Nanobody replacements against a bacterial YdhG-like protein

The target is a bacterial YdhG-like domain-containing protein, with this sequence: MKRRTTGTRRKATSAKANKPKTHDDYLAAVAEDKRAALQKLRQAIKSAAPKAEECVSYQVPTFRLNGRFLVAYGAATNHCAFYPGSTVKALKDELKGYDTGNGTIRFPASKPLPTGLVRKLVRLRIEETG

Its site is made mostly of strands and loops, and mixes aromatic side chains with positively charged ones. The binder is a nanobody (VHH) that starts as: QVQLQESGGGLVQPGGSLRLSCAASGSSISNKDLGWYRQAPGKQRELVAAIFDPGFTAYADSVKGRFTISRDNAKNTVYLQMNSLKPEDTAVYYCTAPSEDGTSEYWGQGTQVTVSS

Predicted structure:
Amino acid sequence: MKRRTTGTRRKATSAKANKPKTHDDYLAAVAEDKRAALQKLRQAIKSAAPKAEECVSYQVPTFRLNGRFLVAYGAATNHCAFYPGSTVKALKDELKGYDTGNGTIRFPASKPLPTGLVRKLVRLRIEETG
Amino acid sequence: QVQLQESGGGLVQPGGSLRLSCAASGSSISNKDLGWYRQAPGKQRELVAAIFDPGFTAYADSVKGRFTISRDNAKNTVYLQMNSLKPEDTAVYYCTAPSEDGTSEYWGQGTQVTVSS
């Protein structure tokens, strides 16, 4: 969760009301099939990164480790997305056949990402962020 | 401790382009998630685009394919390239950045974008 601050040359505003504050809040607003697929993804991430903290950043459910972005996920109109970042490129051979780009893996709700693949991507992110 | 200053807004015809800039000072934007919001008169502020530390970007559906968020860490600046502008893009645009511990966010003063013939 982010808060607004004020100070020299900075402004705080309240314009971000009505945004989900937790992963549970986010997922409650997602269609049931996508919610099920994203809950599976969320649990795979948690299993690989039990010390990571859940937050919502820019309306994106996010995992942070030691205050830094680790991975994120989300629902789009026609698919689910996993955002493991640079590790998409690192594992491009294992990701052949998946819809990838810009640090993103897109998948339909009917074909959740395999748990083992998610864990591998998360563990590589942990190694990258320490 | 971060100060954010937006620029690049203005009046533009439908179909035109603008590039918004947000200069940060007081702290580095490297390794930070950054975002743009907008607020039209009488409407709630809405997220437009975000760019995350590992480089992935997220966009509101209403701007996807037309707007591009980017950053230049050496200039400590984040950008919003806005193409194919429509009257419904008329709003004040705000840049945001998280605090050092990630528990709060800083906001700029905003820059007005008006799309009108």

Numbering runs sequentially along each chain and follows no antibody scheme. The site includes target Y58 and Q59 in a loop, and target S57, V60, R64, R68, F69 and Y83 in strands. All structures and binding effects here are computed predictions, not experimental findings. Each round modifies the running best, which at first is the starting design.

Round 1. The binder takes G to S at position 35 (CDR1), A to S at position 50 (CDR2) and T to Y at position 96 (CDR3). All three original residues meet target Y58, G35 and T96 through hydrogen bonds and A50 through packing. The predicted verdict is that binding is greatly worsened, and the starting design stays. No reliable bound arrangement emerges. Enlarging three residues around one tyrosine probably crowds it out, though no single replacement can be blamed.

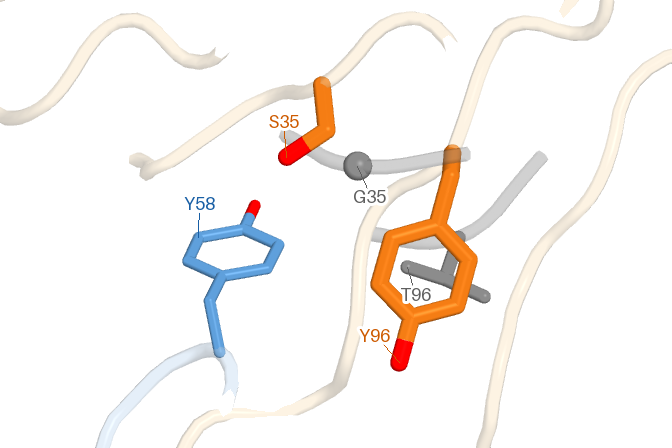
T to Y at position 96 and G to S at position 35 near target Y58, with old side chains gray, new ones orange and target residues blue. Throughout, dashed lines are the polar contacts of just the one model drawn; the discussion ignores those that don't recur across predictions.

Round 2. The replacement is P to I at position 98 in CDR3, where the proline only grazes target Y58. For this binder, the change is predicted to help binding, and it enters the running best. I98 lies against target S57 and Y58. As the binder shifts, its F56 reaches target V60 and its E100 gains a backbone hydrogen bond with target R64. The branched hydrocarbon probably covers the tyrosine more fully than proline does.

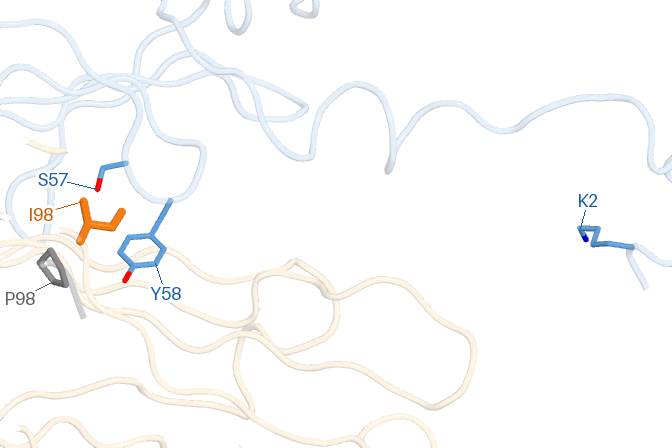
P to I at position 98, with target K2, S57 and Y58.

Round 3. The replacement is F to L at position 56 in CDR2, where the ring rests on target V60, F69 and Y83. Binding of this variant is expected to stay about level with the running best, which is retained. In a shifted pose, L56 keeps target F69 and Y83 but loses V60. This suggests that the patch does not require an aromatic partner.

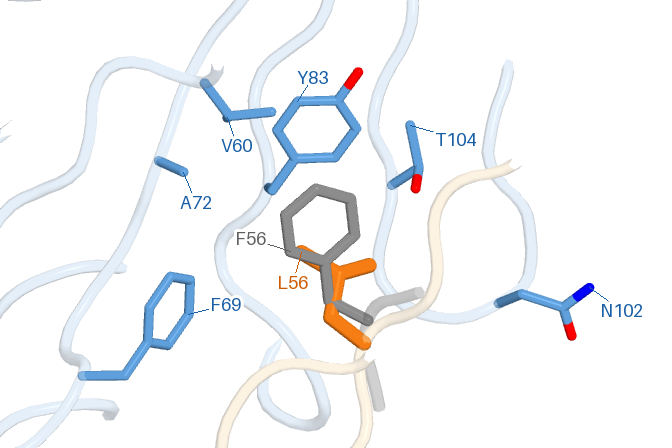
F to L at position 56, with target V60, F69 and Y83 among the residues drawn.

Round 4. The binder takes D to N at position 33 (CDR1), F to Y at position 56 and E to Q at position 100 (CDR3). D33 contacts target S57 and Y58 and forms a salt bridge with target R64. F56 covers target V60, F69 and Y83, and E100 has its backbone hydrogen bond with target R64. Modelled binding deteriorates sharply after these replacements, and none is kept. N33 holds on to target Y58 but loses the other two partners. Y56 trades target V60 for A72, Q100 bonds to the backbone of target F69, and binder N31 stops packing against target R68. Losing the charge pair is a plausible cause, but it is not tested alone.

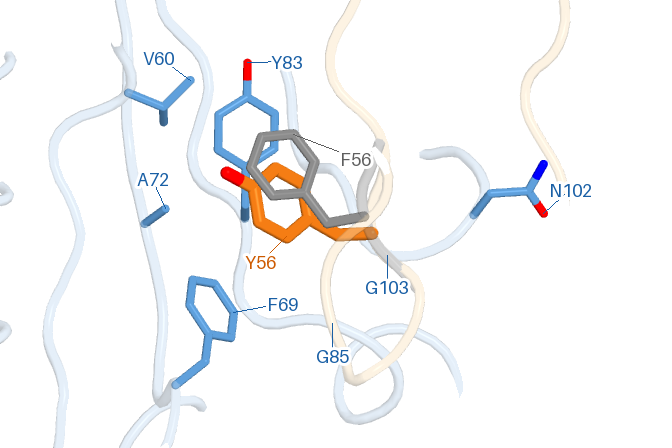
F to Y at position 56, near target V60, F69, A72 and Y83.

Round 5. The replacement is A to G at position 50, whose methyl group sits against target Y58. Introduced into the binder, it gives a severely compromised predicted affinity, so alanine stays. The pose moves, and G50 hardly reaches the tyrosine. Removing the methyl probably leaves a gap beside the ring, and glycine may also loosen the backbone.

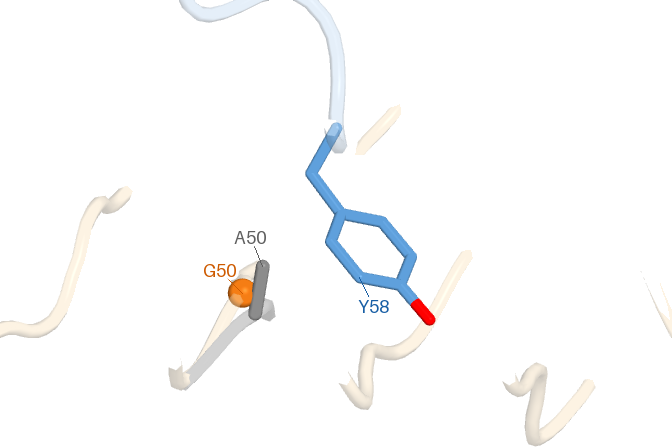
A to G at position 50, beside target Y58.

Round 6. The binder takes N to W at position 31 (CDR1), D to W at position 53 (CDR2) and I to Q at position 98. N31 hydrogen-bonds with target R64 and R68, D53 forms a salt bridge with target R68, and I98 touches target S57 and Y58. With these replacements, the binder is expected to bind less avidly, and they are dropped. Both tryptophans lie against target R68, but the earlier polar bonds are gone, as is the one from binder E100 to target R64. Q98 keeps only target Y58. Added bulk may be a poor exchange for polar pairing with the arginines, although the polar residue at 98 could also matter.

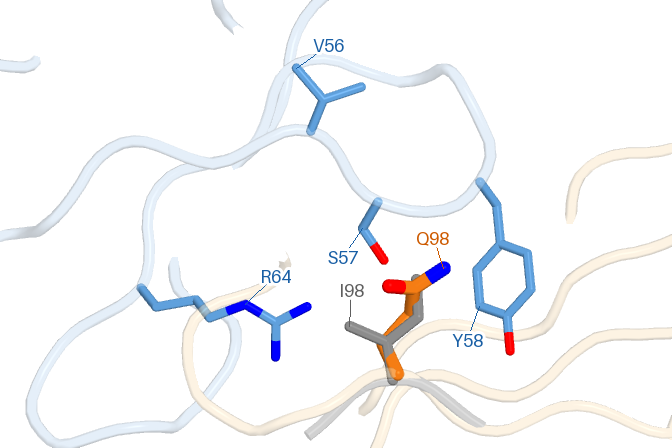
I to Q at position 98, with target V56, S57, Y58 and R64 and the old binder laid onto the new pose.

Round 7. The binder takes N to D at position 31, G to S at position 35 and I to L at position 98. Beforehand, N31 bonds with target R64 and R68, G35 has a backbone hydrogen bond with target Y58, and I98 touches target S57 and Y58. The computed verdict is worsened binding, and the running best stands. D31 finds no lasting partner despite its negative charge. S35 presses against target Y58 without the glycine's hydrogen bond, while L98 packs and bonds with that tyrosine but loses target S57. Serine can apparently fit at 35, and lost contacts at any of the three positions could explain the decline.

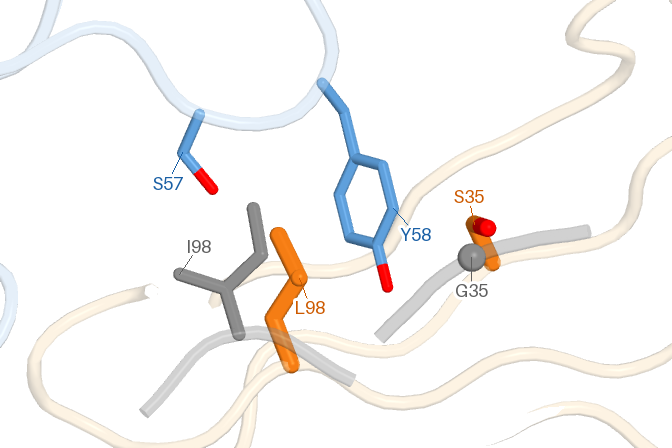
I to L at position 98 and G to S at position 35, with target S57 and Y58.

Round 8. The binder takes G to L at position 35, F to E at position 56 and E to D at position 100. G35 and E100 have backbone hydrogen bonds with target Y58 and R64 respectively, and F56 covers target V60, F69 and Y83. For this binder, the combination is predicted to hinder binding greatly, and it is discarded. The complex cannot be placed with confidence. Leucine may take up room the tyrosine needs, and a carboxylate may suit the hydrophobic patch poorly.

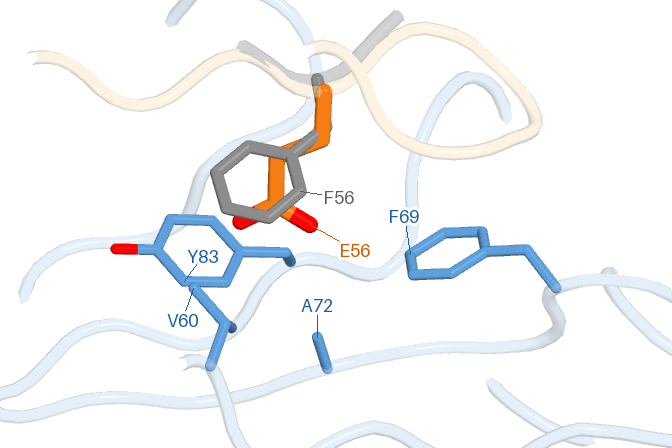
F to E at position 56, laid onto the earlier pose, with target V60, F69, A72 and Y83.

Round 9. The only replacement is G to K at position 35, the glycine whose backbone bonds with target Y58. Binding is expected to fall far below that of the running best, so glycine remains. There is no dependable pose from which to read contacts. This round isolates position 35 and suggests that a long, charged side chain cannot be housed beside the tyrosine.

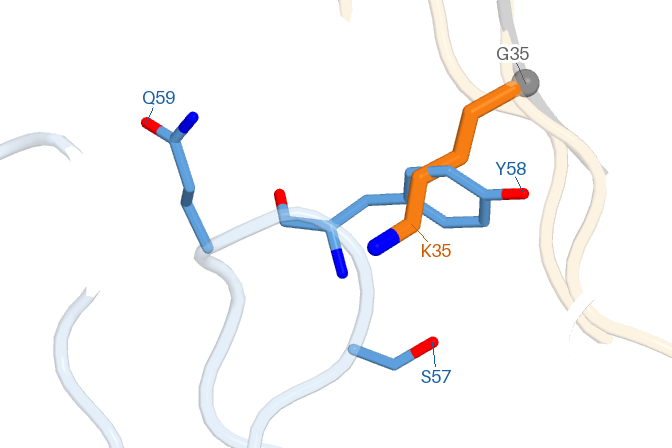
G to K at position 35, laid onto the earlier pose, with target S57, Y58 and Q59.

Round 10. The replacement is F to S at position 52 in CDR2, where the ring spans target S57, Y58, V60 and F69. Predicted binding deteriorates steeply, and the change is not kept. The variant has no well-defined position on the target. A small polar serine probably cannot replace the broad nonpolar surface that joins these parts of the site.

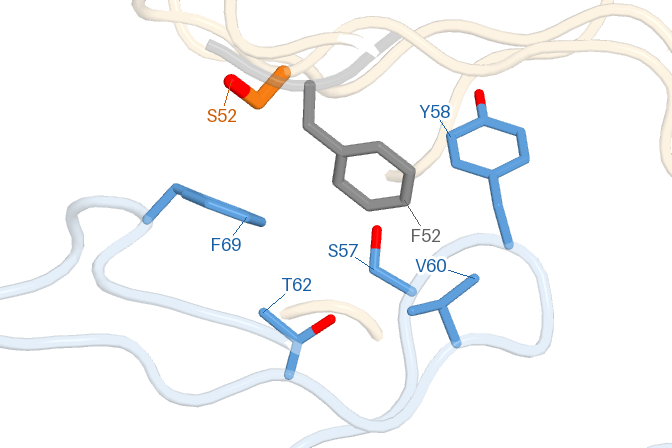
F to S at position 52, with target S57, Y58, V60, T62 and F69.

Round 11. The replacement is A to T at binder position 58, a CDR2 residue with no persistent target contact. It gives an improved predicted affinity and joins the running best. T58 only brushes target V60, but the binder resettles, and its D53 gains packing against target F69 and a salt bridge with R125 in a target helix. The threonine's own contact explains little, so the benefit may be indirect.

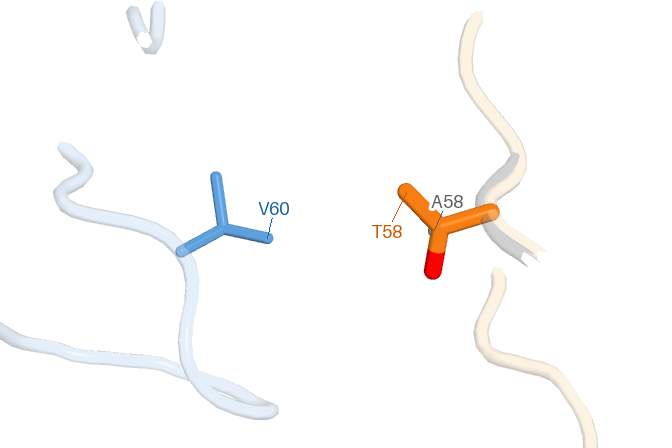
A to T at position 58, with target V60 and the old binder laid onto the new pose.

Round 12. The binder takes P to S at position 54 (CDR2), F to Q at position 56 and E to L at position 100. P54 has no stable contact at this stage, F56 covers target V60, F69 and Y83, and E100 has a backbone bond with target R64. With these replacements, the binder is predicted to bind more avidly, and all three are carried forward. S54 meets target F69, and L100 lies along target R68. Q56 still touches target F69 and Y83, and adds hydrogen bonds to target T104 and the backbone of target N102. In the shifted pose, binder D53 pairs with target R64 and R68 and binder L47 meets target Q59. Binder N31 loses some arginine contacts, and binder F52 leaves target Y58. Glutamine plausibly suits the polar rim of the aromatic patch, but the credit cannot be divided.

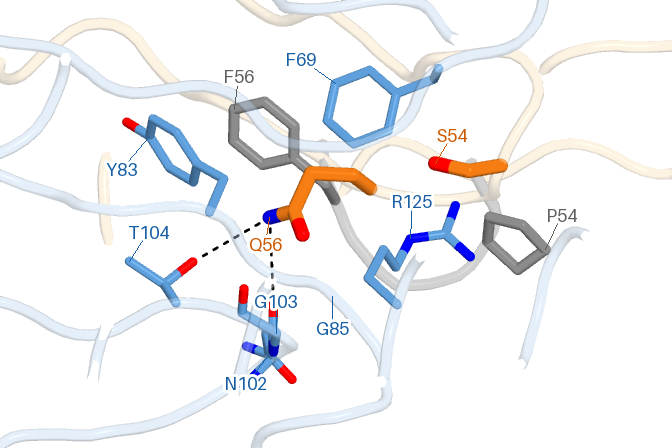
F to Q at position 56 and P to S at position 54, near target F69, Y83, N102 and T104.

Round 13. The binder takes L to I at position 34 (CDR1), G to Y at position 35 and S to D at position 54. L34 skims target Y58, G35 bonds with it through the backbone, and S54 touches target F69. The modelled verdict is much worse binding, and the running best is unchanged. No trustworthy complex results. Crowding at 35 would agree with round 9, though the other replacements may contribute.

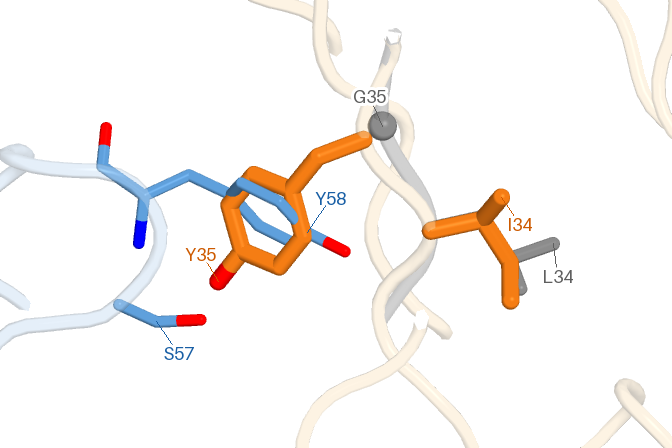
G to Y at position 35 and L to I at position 34, laid onto the earlier pose, with target S57 and Y58.

Round 14. The replacement is S to R at position 30 in CDR1, which has a backbone hydrogen bond with target R68. For this binder, the change is computed to be roughly binding-neutral, and it is not adopted. The pose shifts and R30 makes no consistent contact, which suggests that the lost bond counts for little.

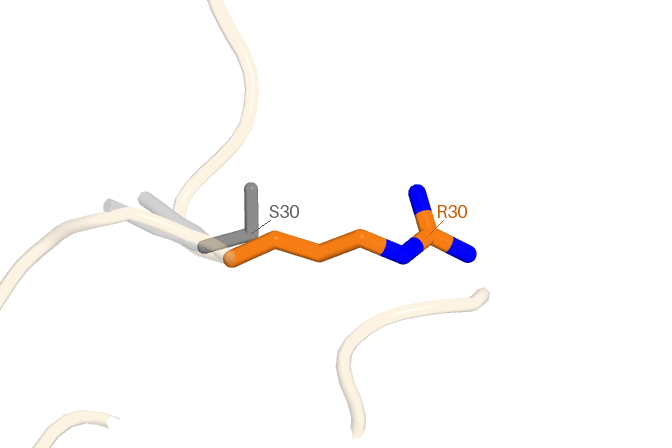
S to R at position 30, with no target residue close enough to be drawn.

Round 15. The binder takes T to A at position 57 in CDR2, with S to P at position 99 and E to Q at position 105 in CDR3. T57 grazes target Y83, S99 has no regular partner, and E105 forms a salt bridge with target K19. Binding is expected to increase relative to the running best, and this variant takes its place. A57 still grazes target Y83, P99 has no steady contact, and Q105 only brushes target K19 and Y58. Binder L100 gains a backbone bond with target R64, while binder D53 loses its salt bridge there and packs against target R68. The contacts do not clearly explain the gain, though proline may stiffen CDR3.

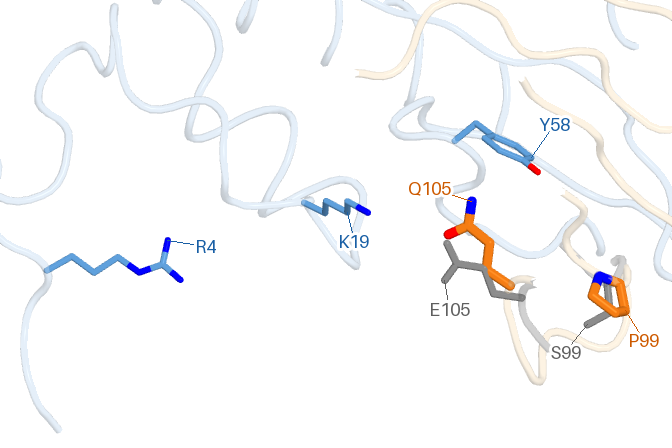
E to Q at position 105 and S to P at position 99, with target R4, K19 and Y58.

Round 16. The replacement is S to Y at position 30, where serine has its backbone bond with target R68. Predicted binding remains comparable, and serine stays. Y30 makes the same bond. As in round 14, the side chain here seems to matter little.

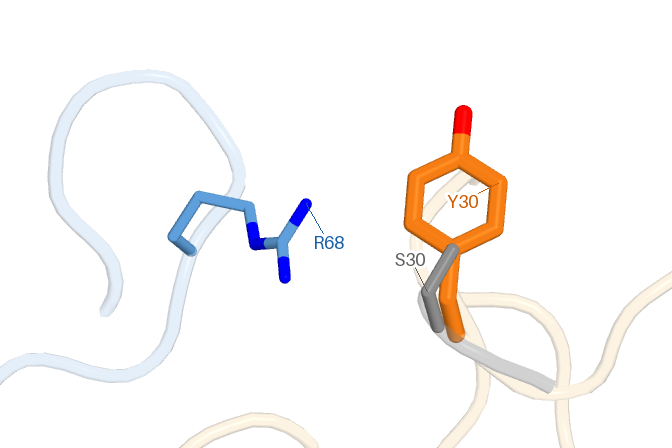
S to Y at position 30, beside target R68.

Round 17. The replacement is A to K at position 97 in CDR3, which has a backbone hydrogen bond with target Y58. Introduced into the binder, it leaves the computed affinity badly compromised, and it is rejected. No convincing bound pose is found. Lysine may distort the base of CDR3, where binder residues 96 to 98 all meet the tyrosine.

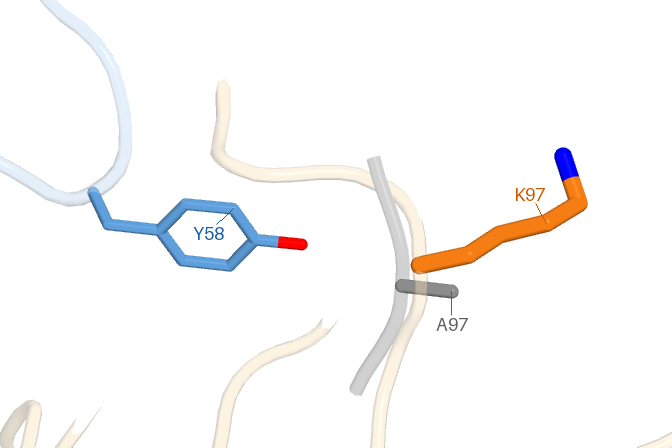
A to K at position 97, beside target Y58.

The overall best is the design from round 15, which includes the replacements from rounds 2, 11 and 12. It carries S54, Q56, A57, T58, I98, P99, L100 and Q105, has a confidently modelled interface, and is predicted to bind far better than the start. Its sequence is: QVQLQESGGGLVQPGGSLRLSCAASGSSISNKDLGWYRQAPGKQRELVAAIFDSGQATYADSVKGRFTISRDNAKNTVYLQMNSLKPEDTAVYYCTAIPLDGTSQYWGQGTQVTVSS

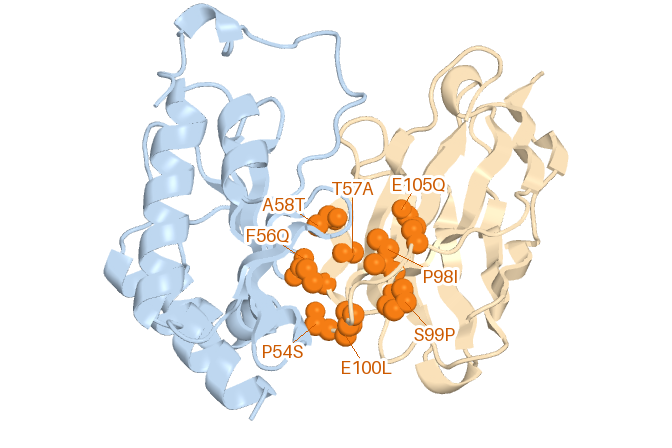
The whole final complex, with the target pale blue, the binder pale orange and the side chains that differ from the start as orange spheres.

The predictions favor, above all, a close-fitting pocket for target Y58. Binder D33, G35, T96 and A97 supply its hydrogen bonds, while A50, I98 and framework residues Y37 and L47 supply packing. Size appears critical here, with glycine preferred at 35, alanine over glycine at 50, alanine over lysine at 97, and isoleucine over proline at 98.

Beside the pocket, the predictions favor a large hydrophobic residue at binder position 52, over target V60 and F69, and threonine at binder position 58, which ends up against target V60 and Y83. Binder position 56 accepts phenylalanine or leucine, and the best design has a glutamine that also reaches target N102 and T104. Acidic residues at binder positions 33 and 53 complement target R64 and R68, with binder L100 alongside. The support for these three residues and for Q56 comes from combined replacements.

Binder position 30 tolerates large side chains without predicted gain. The changes to avoid are adding bulk at 35, placing lysine at 97, shrinking 50 or 52 and, less certainly, removing the negative charges that face the target's arginines.